Client: What surface of the bacterial catabolite gene activator does this nanobody cover?

Consultant: A patch of strands rich in aromatic side chains, bordered by more polar loops. The complexes are models, and every binding outcome is predicted from them, not measured.

Client: Here is the target: MMSESAFKDCFLTDVSADTRLFHFLARDYIVQEGQQPSWLFYLTRGRSRLYATLANGRVSLIDFFAAPCFIGEIELIDKDHEPRAVQAIEECWCLALPMKHYRPLLLNDTLFLRKALRFFKP

And the starting nanobody: ELQLVESGGGLVQAGGSLTVSCAASGFTLSDYHMGWSRQAPGKERELVAYILSDGSTNYEDTVKGRFTISRDNAKNTLYLQMNSLKPEDTAMYYCARLNKFYPYPVYWGQGTQVTVSG

Here is the predicted structure of the unmutated complex.
Amino acid sequence: MMSESAFKDCFLTDVSADTRLFHFLARDYIVQEGQQPSWLFYLTRGRSRLYATLANGRVSLIDFFAAPCFIGEIELIDKDHEPRAVQAIEECWCLALPMKHYRPLLLNDTLFLRKALRFFKP
Amino acid sequence: ELQLVESGGGLVQAGGSLTVSCAASGFTLSDYHMGWSRQAPGKERELVAYILSDGSTNYEDTVKGRFTISRDNAKNTLYLQMNSLKPEDTAMYYCARLNKFYPYPVYWGQGTQVTVSG
């Protein structure tokens, strides 16, 4: 699949051995608000929506993510970032890497960091 | 639409037993991998037991032999029987629907509190 090749090309690090496939149905949560994600996801098919809890306690739709894009890259780069909920709008497919194992490697991967800045959202 | 409603939580003495239940609506429970997660105050949520759509079960080491996950497909209901309860089992217990390819919670209910004293 072209997306798997595009995914590998985001890294100097060889990620092939630990890459996993995830399938999300509509309304499935990809990332739970307030819970550090255990996976770095790369959305290869589908669209998702980003929510945040505002200072006044209301939950607001902030943005949409459409394939191809990373999900969880902000939390990987900035461990102090409050995780926001990401929910599939429709059937979604992701490639995924274990966050704990790859975080120290990817923080030193200049190709990944440059790619992540293109998808960086507030 | 999609709904998971947990019930059956409460206060129980150490060494005691408790069963929590989860009523599912909006989908057929047996078509999915299902599980129970728990979250103690100040701790991350952890998946402690799950049952695959084919009926096979898996348990976290800390609960293996004490907890039993089961389901009643006619009632569209998931259960967690908890025996030999310890104070460290005190947590909010969440019924969860899991990802198809990995035991990863993707949808959950509001939870039911289990408090183990003594």
């Amino acid at each position: 699949m072209m997306s798997e090749s595009a995914f590998k090309d985001c890294f100097l690090t060889d990620v092939s051995a630990d890459t996993r496939l995830f399938h999300f149905l509509a309304r499935d949560y990809i990332v739970q608000e307030g819970q550090q994600p255990s996976w770095l996801f790369y959305l290869t098919r589908g669209r998702s929506r980003l929510y945040a809890t505002l200072a006044n306690g209301r939950v607001s739709l902030i943005d949409f993510f459409a394939a191809p894009c990373f999900i969880g890259e902000i939390e990987l780069i900035d461990k102090d970032h409050e995780p926001r909920a990401v929910q599939a709008i429709e059937e979604c497919w992701c490639l995924a890497l274990p966050m704990k194992h790859y975080r120290p490697l990817l923080l030193n991967d200049t190709l990944f960091l440059r790619k992540a800045l293109r998808f960086f959202k507030p | 639409e999609l709904q998971l409603v947990e019930s059956g939580g409460g206060l129980v003495q150490a060494g005691g037993s408790l069963t929590v239940s989860c009523a599912a609506s909006g989908f057929t429970l047996s078509d999915y991998h299902m599980g129970w997660s728990r979250q103690a105050p100040g701790k991350e949520r952890e998946l402690v037991a799950y049952i695959l759509s084919d009926g096979s079960t898996n348990y976290e080491d800390t609960v293996k032999g004490r907890f039993t996950i089961s389901r009643d497909n006619a009632k569209n209901t998931l259960y967690l029987q908890m025996n030999s309860l310890k104070p460290e089992d005190t947590a909010m217990y969440y019924c969860a629907r899991l990802n198809k390819f990995y035991p990863y919670p993707v949808y959950w209910g509001q939870g039911t509190q289990v408090t183990v004293s003594g």

Where do they meet?

Consultant: Mostly along the binder's CDR3 loop, with some contact from CDR1 and the framework. Numbering runs sequentially along each chain, without an antibody scheme.

Client: Each round alters the best design so far. What happens with the binder substitutions R97K/Y104V?

Consultant: R97 forms a salt bridge with target D28, while Y104 lies against target F22, F24, W39 and F41 and hydrogen-bonds to the I30 backbone. The pair is strongly disfavored by the calculation, and no reliable binding pose emerges. Lysine keeps the charge, so the lost ring is a plausible cause, but neither change is isolated.

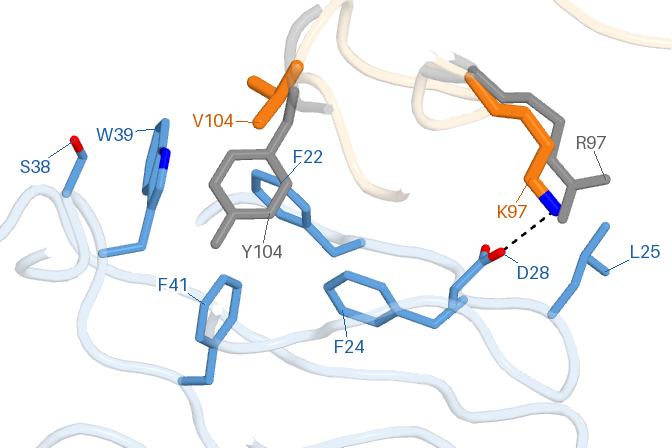
R97K/Y104V near target D28, F22 and W39, with old side chains gray, new ones orange and target residues blue. These views use one predicted model apiece and draw its polar contacts as dashes; only those that persist from model to model count as bonds in the text.

Client: What about R97F/V106Y?

Consultant: R97 pairs with target D28; V106 touches target F24 and D28 and shares a backbone hydrogen bond with Y29. This comes out far behind in the prediction, with its placement uncertain. Phenylalanine cannot form the salt bridge, and tyrosine may crowd the valine's site.

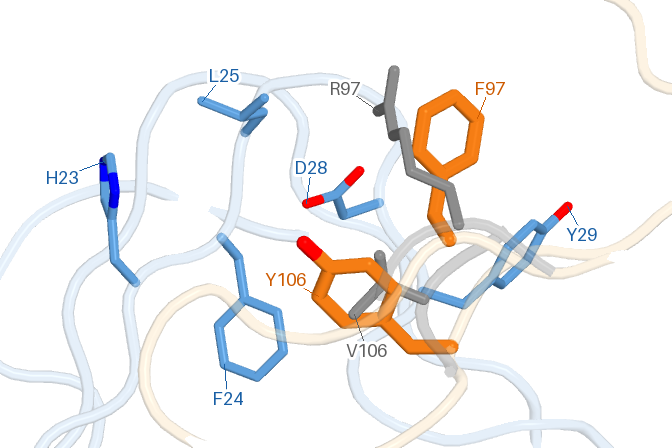
R97F/V106Y overlaid on the earlier pose, near target F24, D28 and Y29.

Client: And Y32W/N99V?

Consultant: Y32, in CDR1, rests on target L25; N99 contacts target F22 and hydrogen-bonds to the H23 backbone. The changes are predicted to be very damaging, leaving no dependable pose. Valine's side chain cannot make that bond, and tryptophan's bulk may also matter.

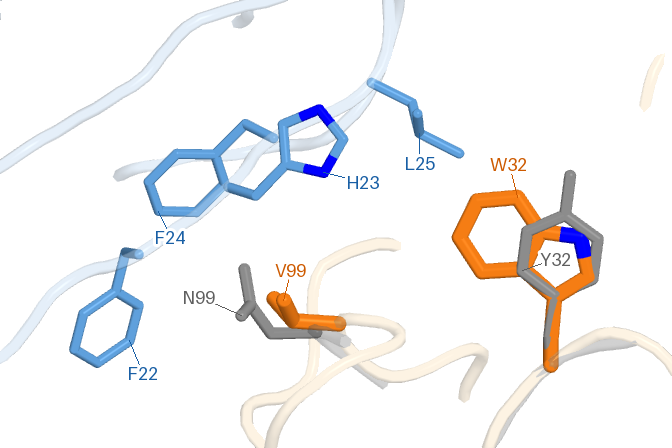
Y32W/N99V placed on the earlier pose, beside target F22, H23 and L25.

Client: How does R97Y/Y107D fare?

Consultant: It replaces the arginine paired with target D28 and a tyrosine lying on target Y29. The variant is far inferior by the score and cannot be placed reliably. Removing a positive charge while adding a negative one probably sits poorly with D28.

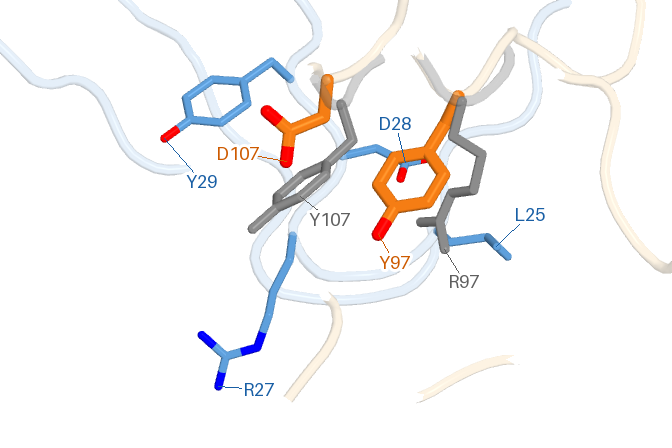
R97Y/Y107D on the earlier pose, near target R27, D28 and Y29.

Client: What of V106R/Y107M?

Consultant: V106 sits against target F24 and D28, and Y107 against target Y29. These substitutions are expected to reduce affinity sharply, so the start remains the best design so far. No trustworthy pose results; arginine may be too long and polar for the valine's place.

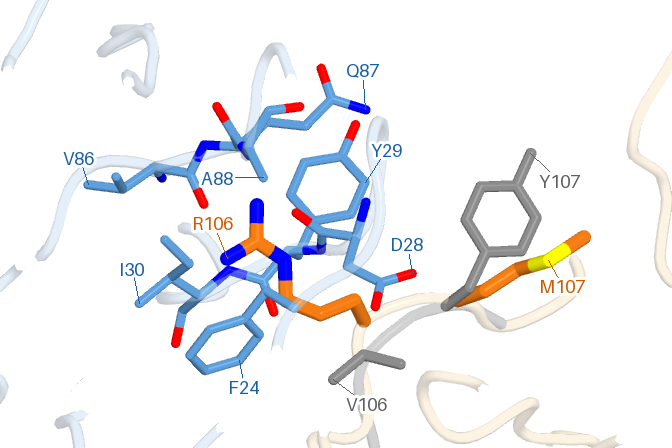
V106R/Y107M superimposed on the earlier pose, by target F24, D28 and Y29.

Client: And F101S/Y107D?

Consultant: F101 leans on target H23 and W93, and Y107 on target Y29. This pair is favored by the calculation and carries forward. S101 hydrogen-bonds to the target's H23 backbone, D107 makes no lasting contact, and binder Y32 leaves target L25. The new bond may help, but with so much packing lost, the contacts do not readily explain the gain.

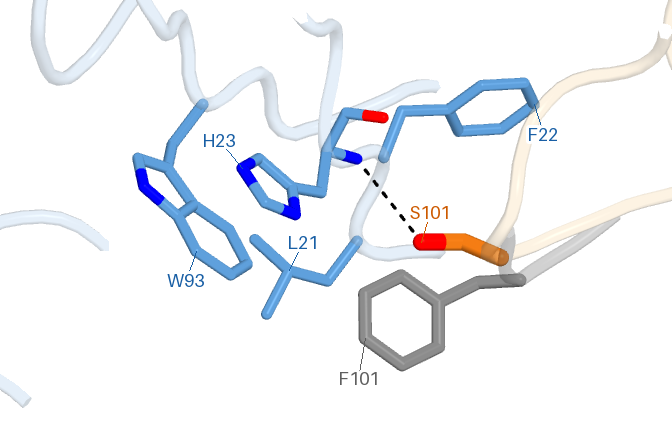
F101S beside target L21, F22, H23 and W93.

Client: From there, what does Y102E/D107Y do?

Consultant: In this design Y102 touches target R20 and F22, while D107 has no steady partner. The result comes out ahead in the prediction and becomes the best design so far. E102 retains contact with F22, and the restored Y107 meets target Y29 again. Either that packing or an acid near the positive R20 could account for it.

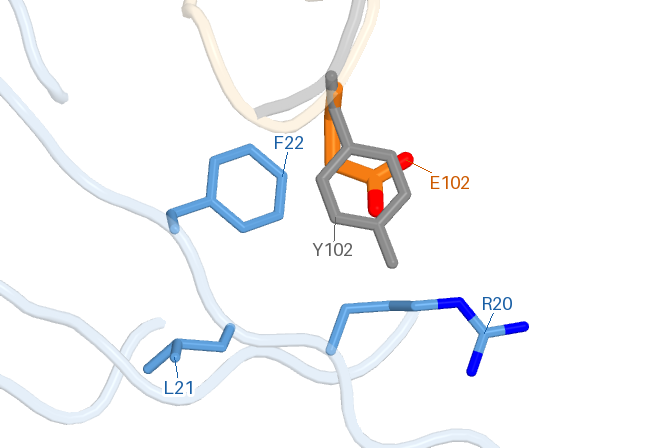
Y102E beside target R20, L21 and F22.

Client: How about K100E/S101F?

Consultant: K100 only grazes target L25, and S101 bonds to the target's H23 backbone. The combination is expected to enhance affinity, and both substitutions are kept. E100 hydrogen-bonds to H23, while F101 spreads across target L21, F22, H23 and W93. Binder Y32 regains target L25, and binder E102 reaches target W39. A polar bond beside broad aromatic packing probably seats the loop better, though the credit cannot be divided.

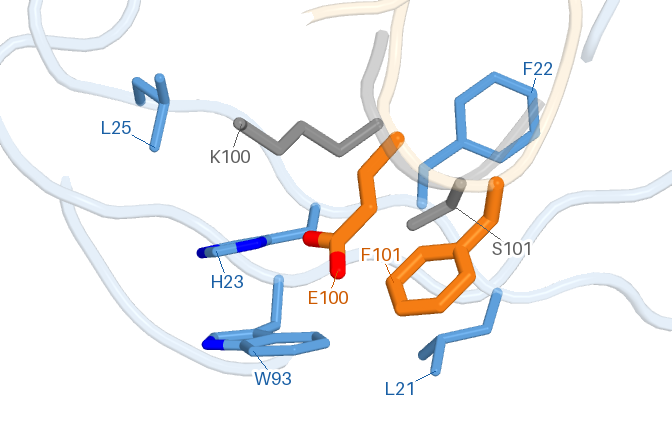
K100E/S101F with target L21, F22, H23, L25 and W93.

Client: What follows from N99S/E102W?

Consultant: N99 engages target F22 and the H23 backbone; E102 now lies against target R20, F22 and W39, forming a salt bridge with R20. The variant is inferior by the score. S99 only brushes its neighbors, and W102 keeps R20 and F22 but trades the bridge and W39 for a bond to the target's L21 backbone. Binder F101 also loses target F22, and framework E44 loses target Q35. The new bond apparently cannot repay those losses.

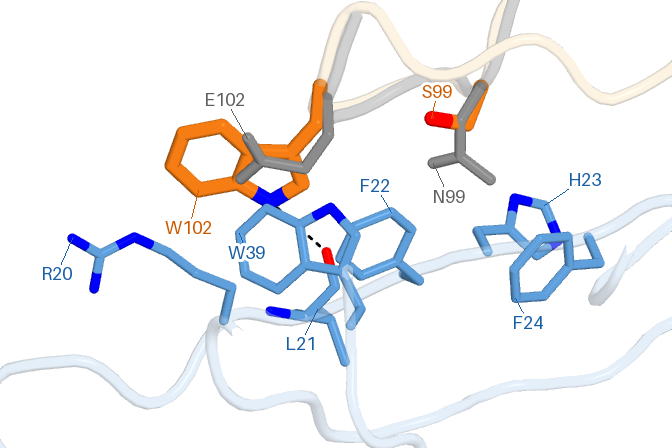
N99S/E102W among target R20, L21, F22, H23 and W39.

Client: And D31S/H33N?

Consultant: Neither CDR1 residue touches the target consistently. The pair is predicted to be tolerated, ranking about level, and is not carried forward. The replacements also make no steady contact, which likely explains the indifference.

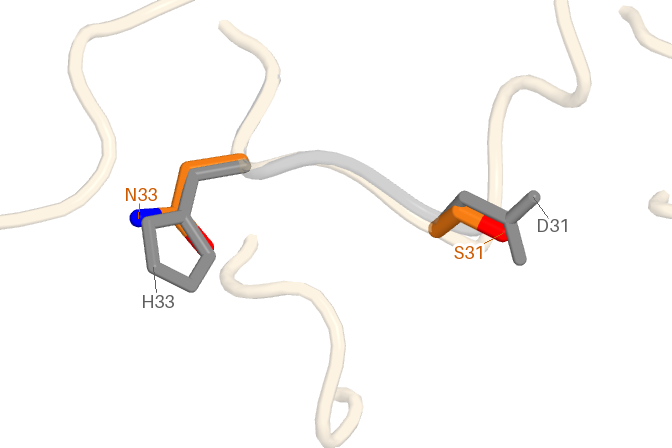
D31S/H33N, with no target residue near enough to draw.

Client: What happens with F101I/Y104D?

Consultant: F101 covers target L21 through H23 and W93; Y104 occupies the target's aromatic cluster of F22, F24, W39 and F41. This is heavily disfavored by the calculation. I101 loses W93, and D104 makes only a hydrogen bond to W39. Binder E1 and Y107 pick up target R27 and Y29, while binder E44 and R45 lose contacts with target Q35 and Q36. A small charged group probably suits that nonpolar cluster poorly, though isoleucine may share the blame.

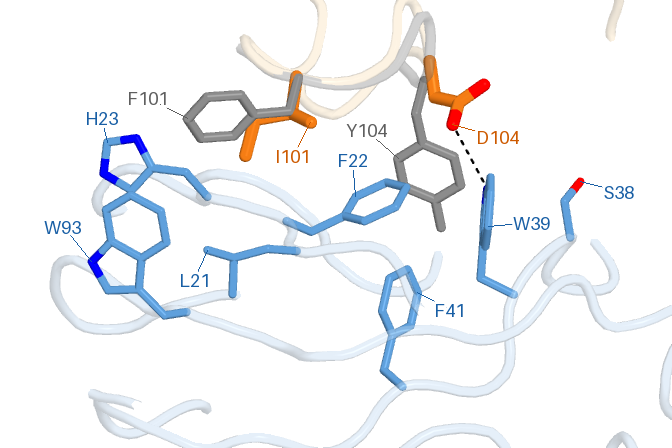
F101I/Y104D near target F22, H23, W39, F41 and W93.

Client: And E102V/Y104L?

Consultant: E102 supplies the bridge to target R20, and Y104 the ring in that cluster. Affinity is expected to fall greatly. V102 touches only target F22, and L104 merely skims F22 and F24. Binder N99 and F101 also lose their packing on target F22 and W93, respectively. Hydrophobic character alone seems insufficient to replace the charge and the ring.

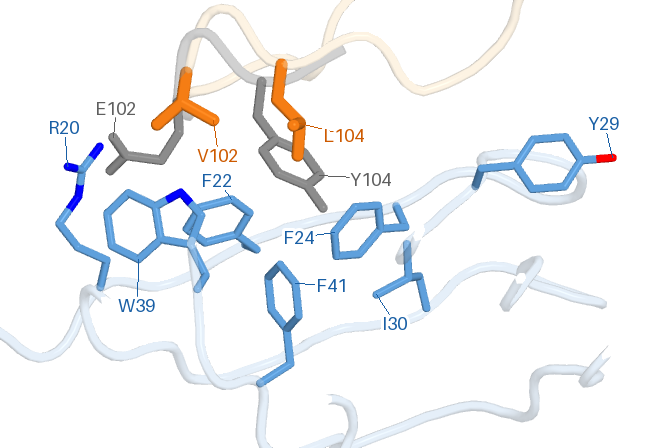
E102V/Y104L facing target R20, F22, F24, W39 and F41.

Client: How does E100L/F101L compare?

Consultant: E100 hydrogen-bonds to target H23, and F101 covers the patch around target H23 and W93. The variant comes out far behind in the prediction, without a credible pose. Leucine offers neither a polar group nor a flat ring, and either loss could matter.

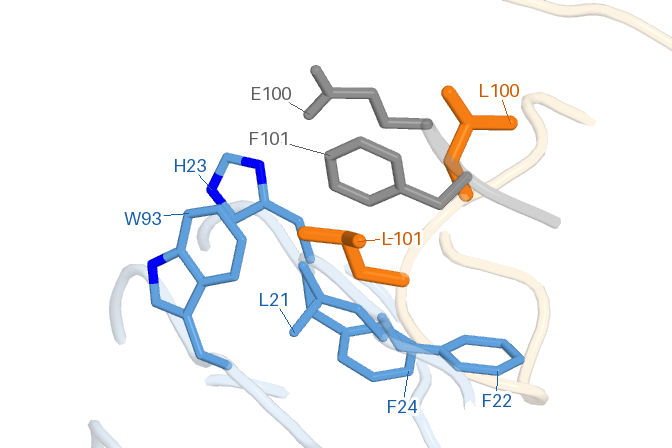
E100L/F101L overlaid on the earlier pose, near target F22, H23 and W93.

Client: What about Y104T/V106L?

Consultant: Both original residues touch target F24, and they bond to the target backbone at I30 and Y29, respectively. The pair is predicted to be severely damaging, and its binding geometry is unresolved. Threonine is probably too short to span the aromatic cluster, while leucine may fit less neatly than valine.

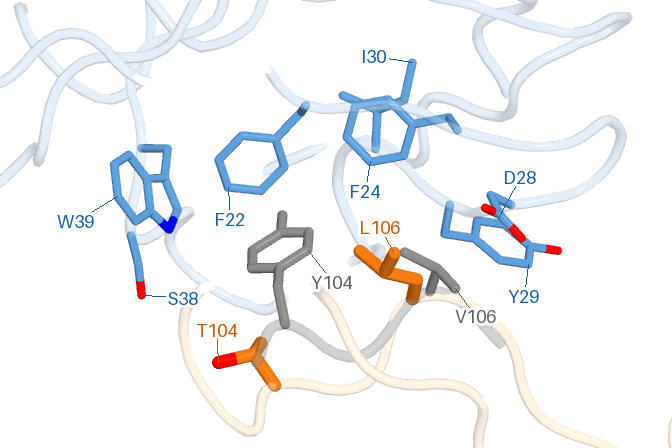
Y104T/V106L near target F22, F24, Y29, I30 and W39.

Client: And E100S/V106D?

Consultant: E100 bonds to target H23, while V106 nestles against target F24 and D28. By the score this is greatly inferior, and no convincing pose appears. Aspartate could repel D28, and serine may not reach H23.

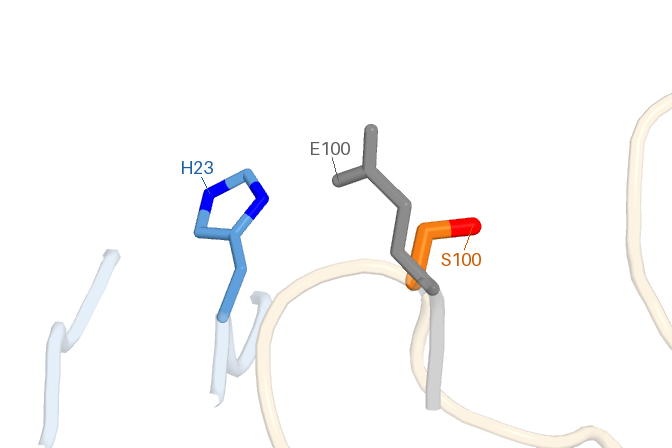
E100S placed on the earlier pose, beside target H23.

Client: What does E100L/F101N give?

Consultant: It replaces the glutamate bonded to target H23 and the ring lying on target L21, F22, H23 and W93. The calculation strongly disfavors it and yields no settled placement. Losing both the bond and the aromatic surface is a likely reason, but leucine's own effect is not isolated.

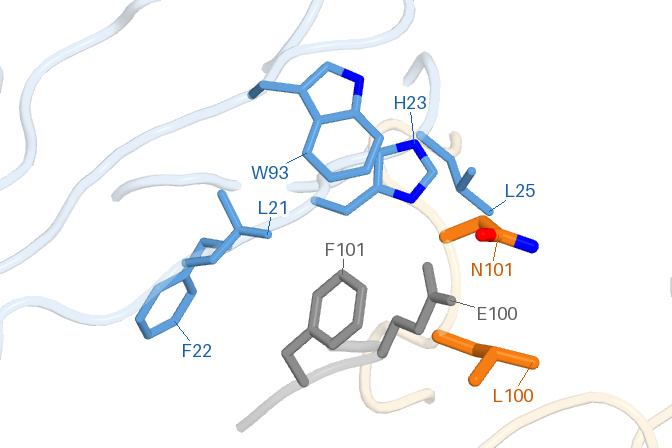
E100L/F101N on the earlier pose, by target L21, F22, H23 and W93.

Client: How about D31L/E102F?

Consultant: D31 has no steady partner; E102 contacts target R20, F22 and W39. These substitutions are expected to reduce affinity substantially. L31 stays unengaged, and F102 touches the same residues as the glutamate but lacks its salt bridge to R20. That points to the charge at 102, although an indirect effect of L31 is possible.

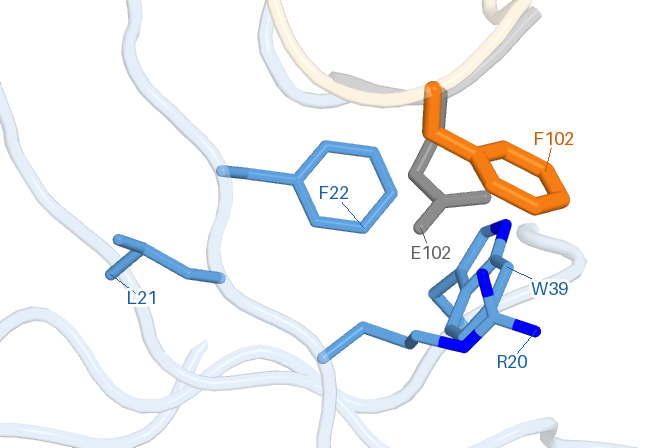
E102F among target R20, L21, F22 and W39.

Client: And R97H/Y104W?

Consultant: R97 pairs with target D28, and Y104 fills the aromatic cluster while bonding to the target's I30 backbone. This is predicted to be highly damaging, with no reliable pose. Histidine is shorter than arginine and mostly neutral, and tryptophan is bulkier than tyrosine and lacks its hydroxyl, so either could be responsible.

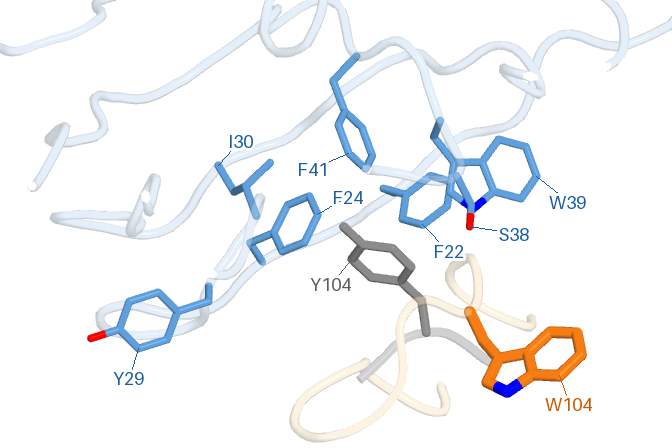
Y104W near target F22, F24, I30, W39 and F41.

Client: Which design ranks highest overall?

Consultant: The one from round eight, which comes out far ahead of the start in the prediction and has a confidently modeled interface. With F101 and Y107 restored, its net difference is K100E/Y102E.

Its sequence is: ELQLVESGGGLVQAGGSLTVSCAASGFTLSDYHMGWSRQAPGKERELVAYILSDGSTNYEDTVKGRFTISRDNAKNTLYLQMNSLKPEDTAMYYCARLNEFEPYPVYWGQGTQVTVSG

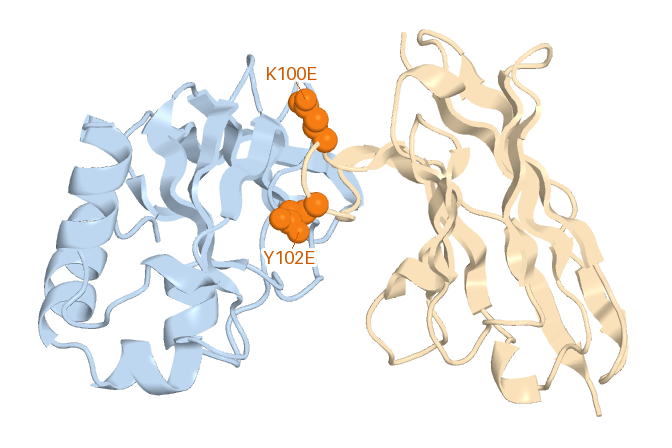
The whole final complex, target pale blue and binder pale orange, with the K100E/Y102E side chains as orange spheres.

Client: What does this target want from a binder?

Consultant: The predictions favor a CDR3 that lays rings on the target's aromatic surface and matches the polar groups around it. Binder Y104 covers target F22, F24, W39 and F41, and binder F101 covers the patch by H23 and W93. Compact V106 pairs backbones with target Y29, and N99 bonds to the target's H23 backbone. Around these, the models favor arginine at 97 for target D28, glutamate at 102 for target R20, and glutamate at 100 for target H23. Binder Y32 adds contact with target L25, and framework E44, R45 and W108 meet the target loop from Y29 to Q36.

The predictions argue against replacing Y104 or R97, putting bulk or charge at 106, or making 100 or 102 hydrophobic. Positions 31 and 33 tolerate the polar pair tried. Because substitutions always come in pairs here, each single-position preference remains an inference.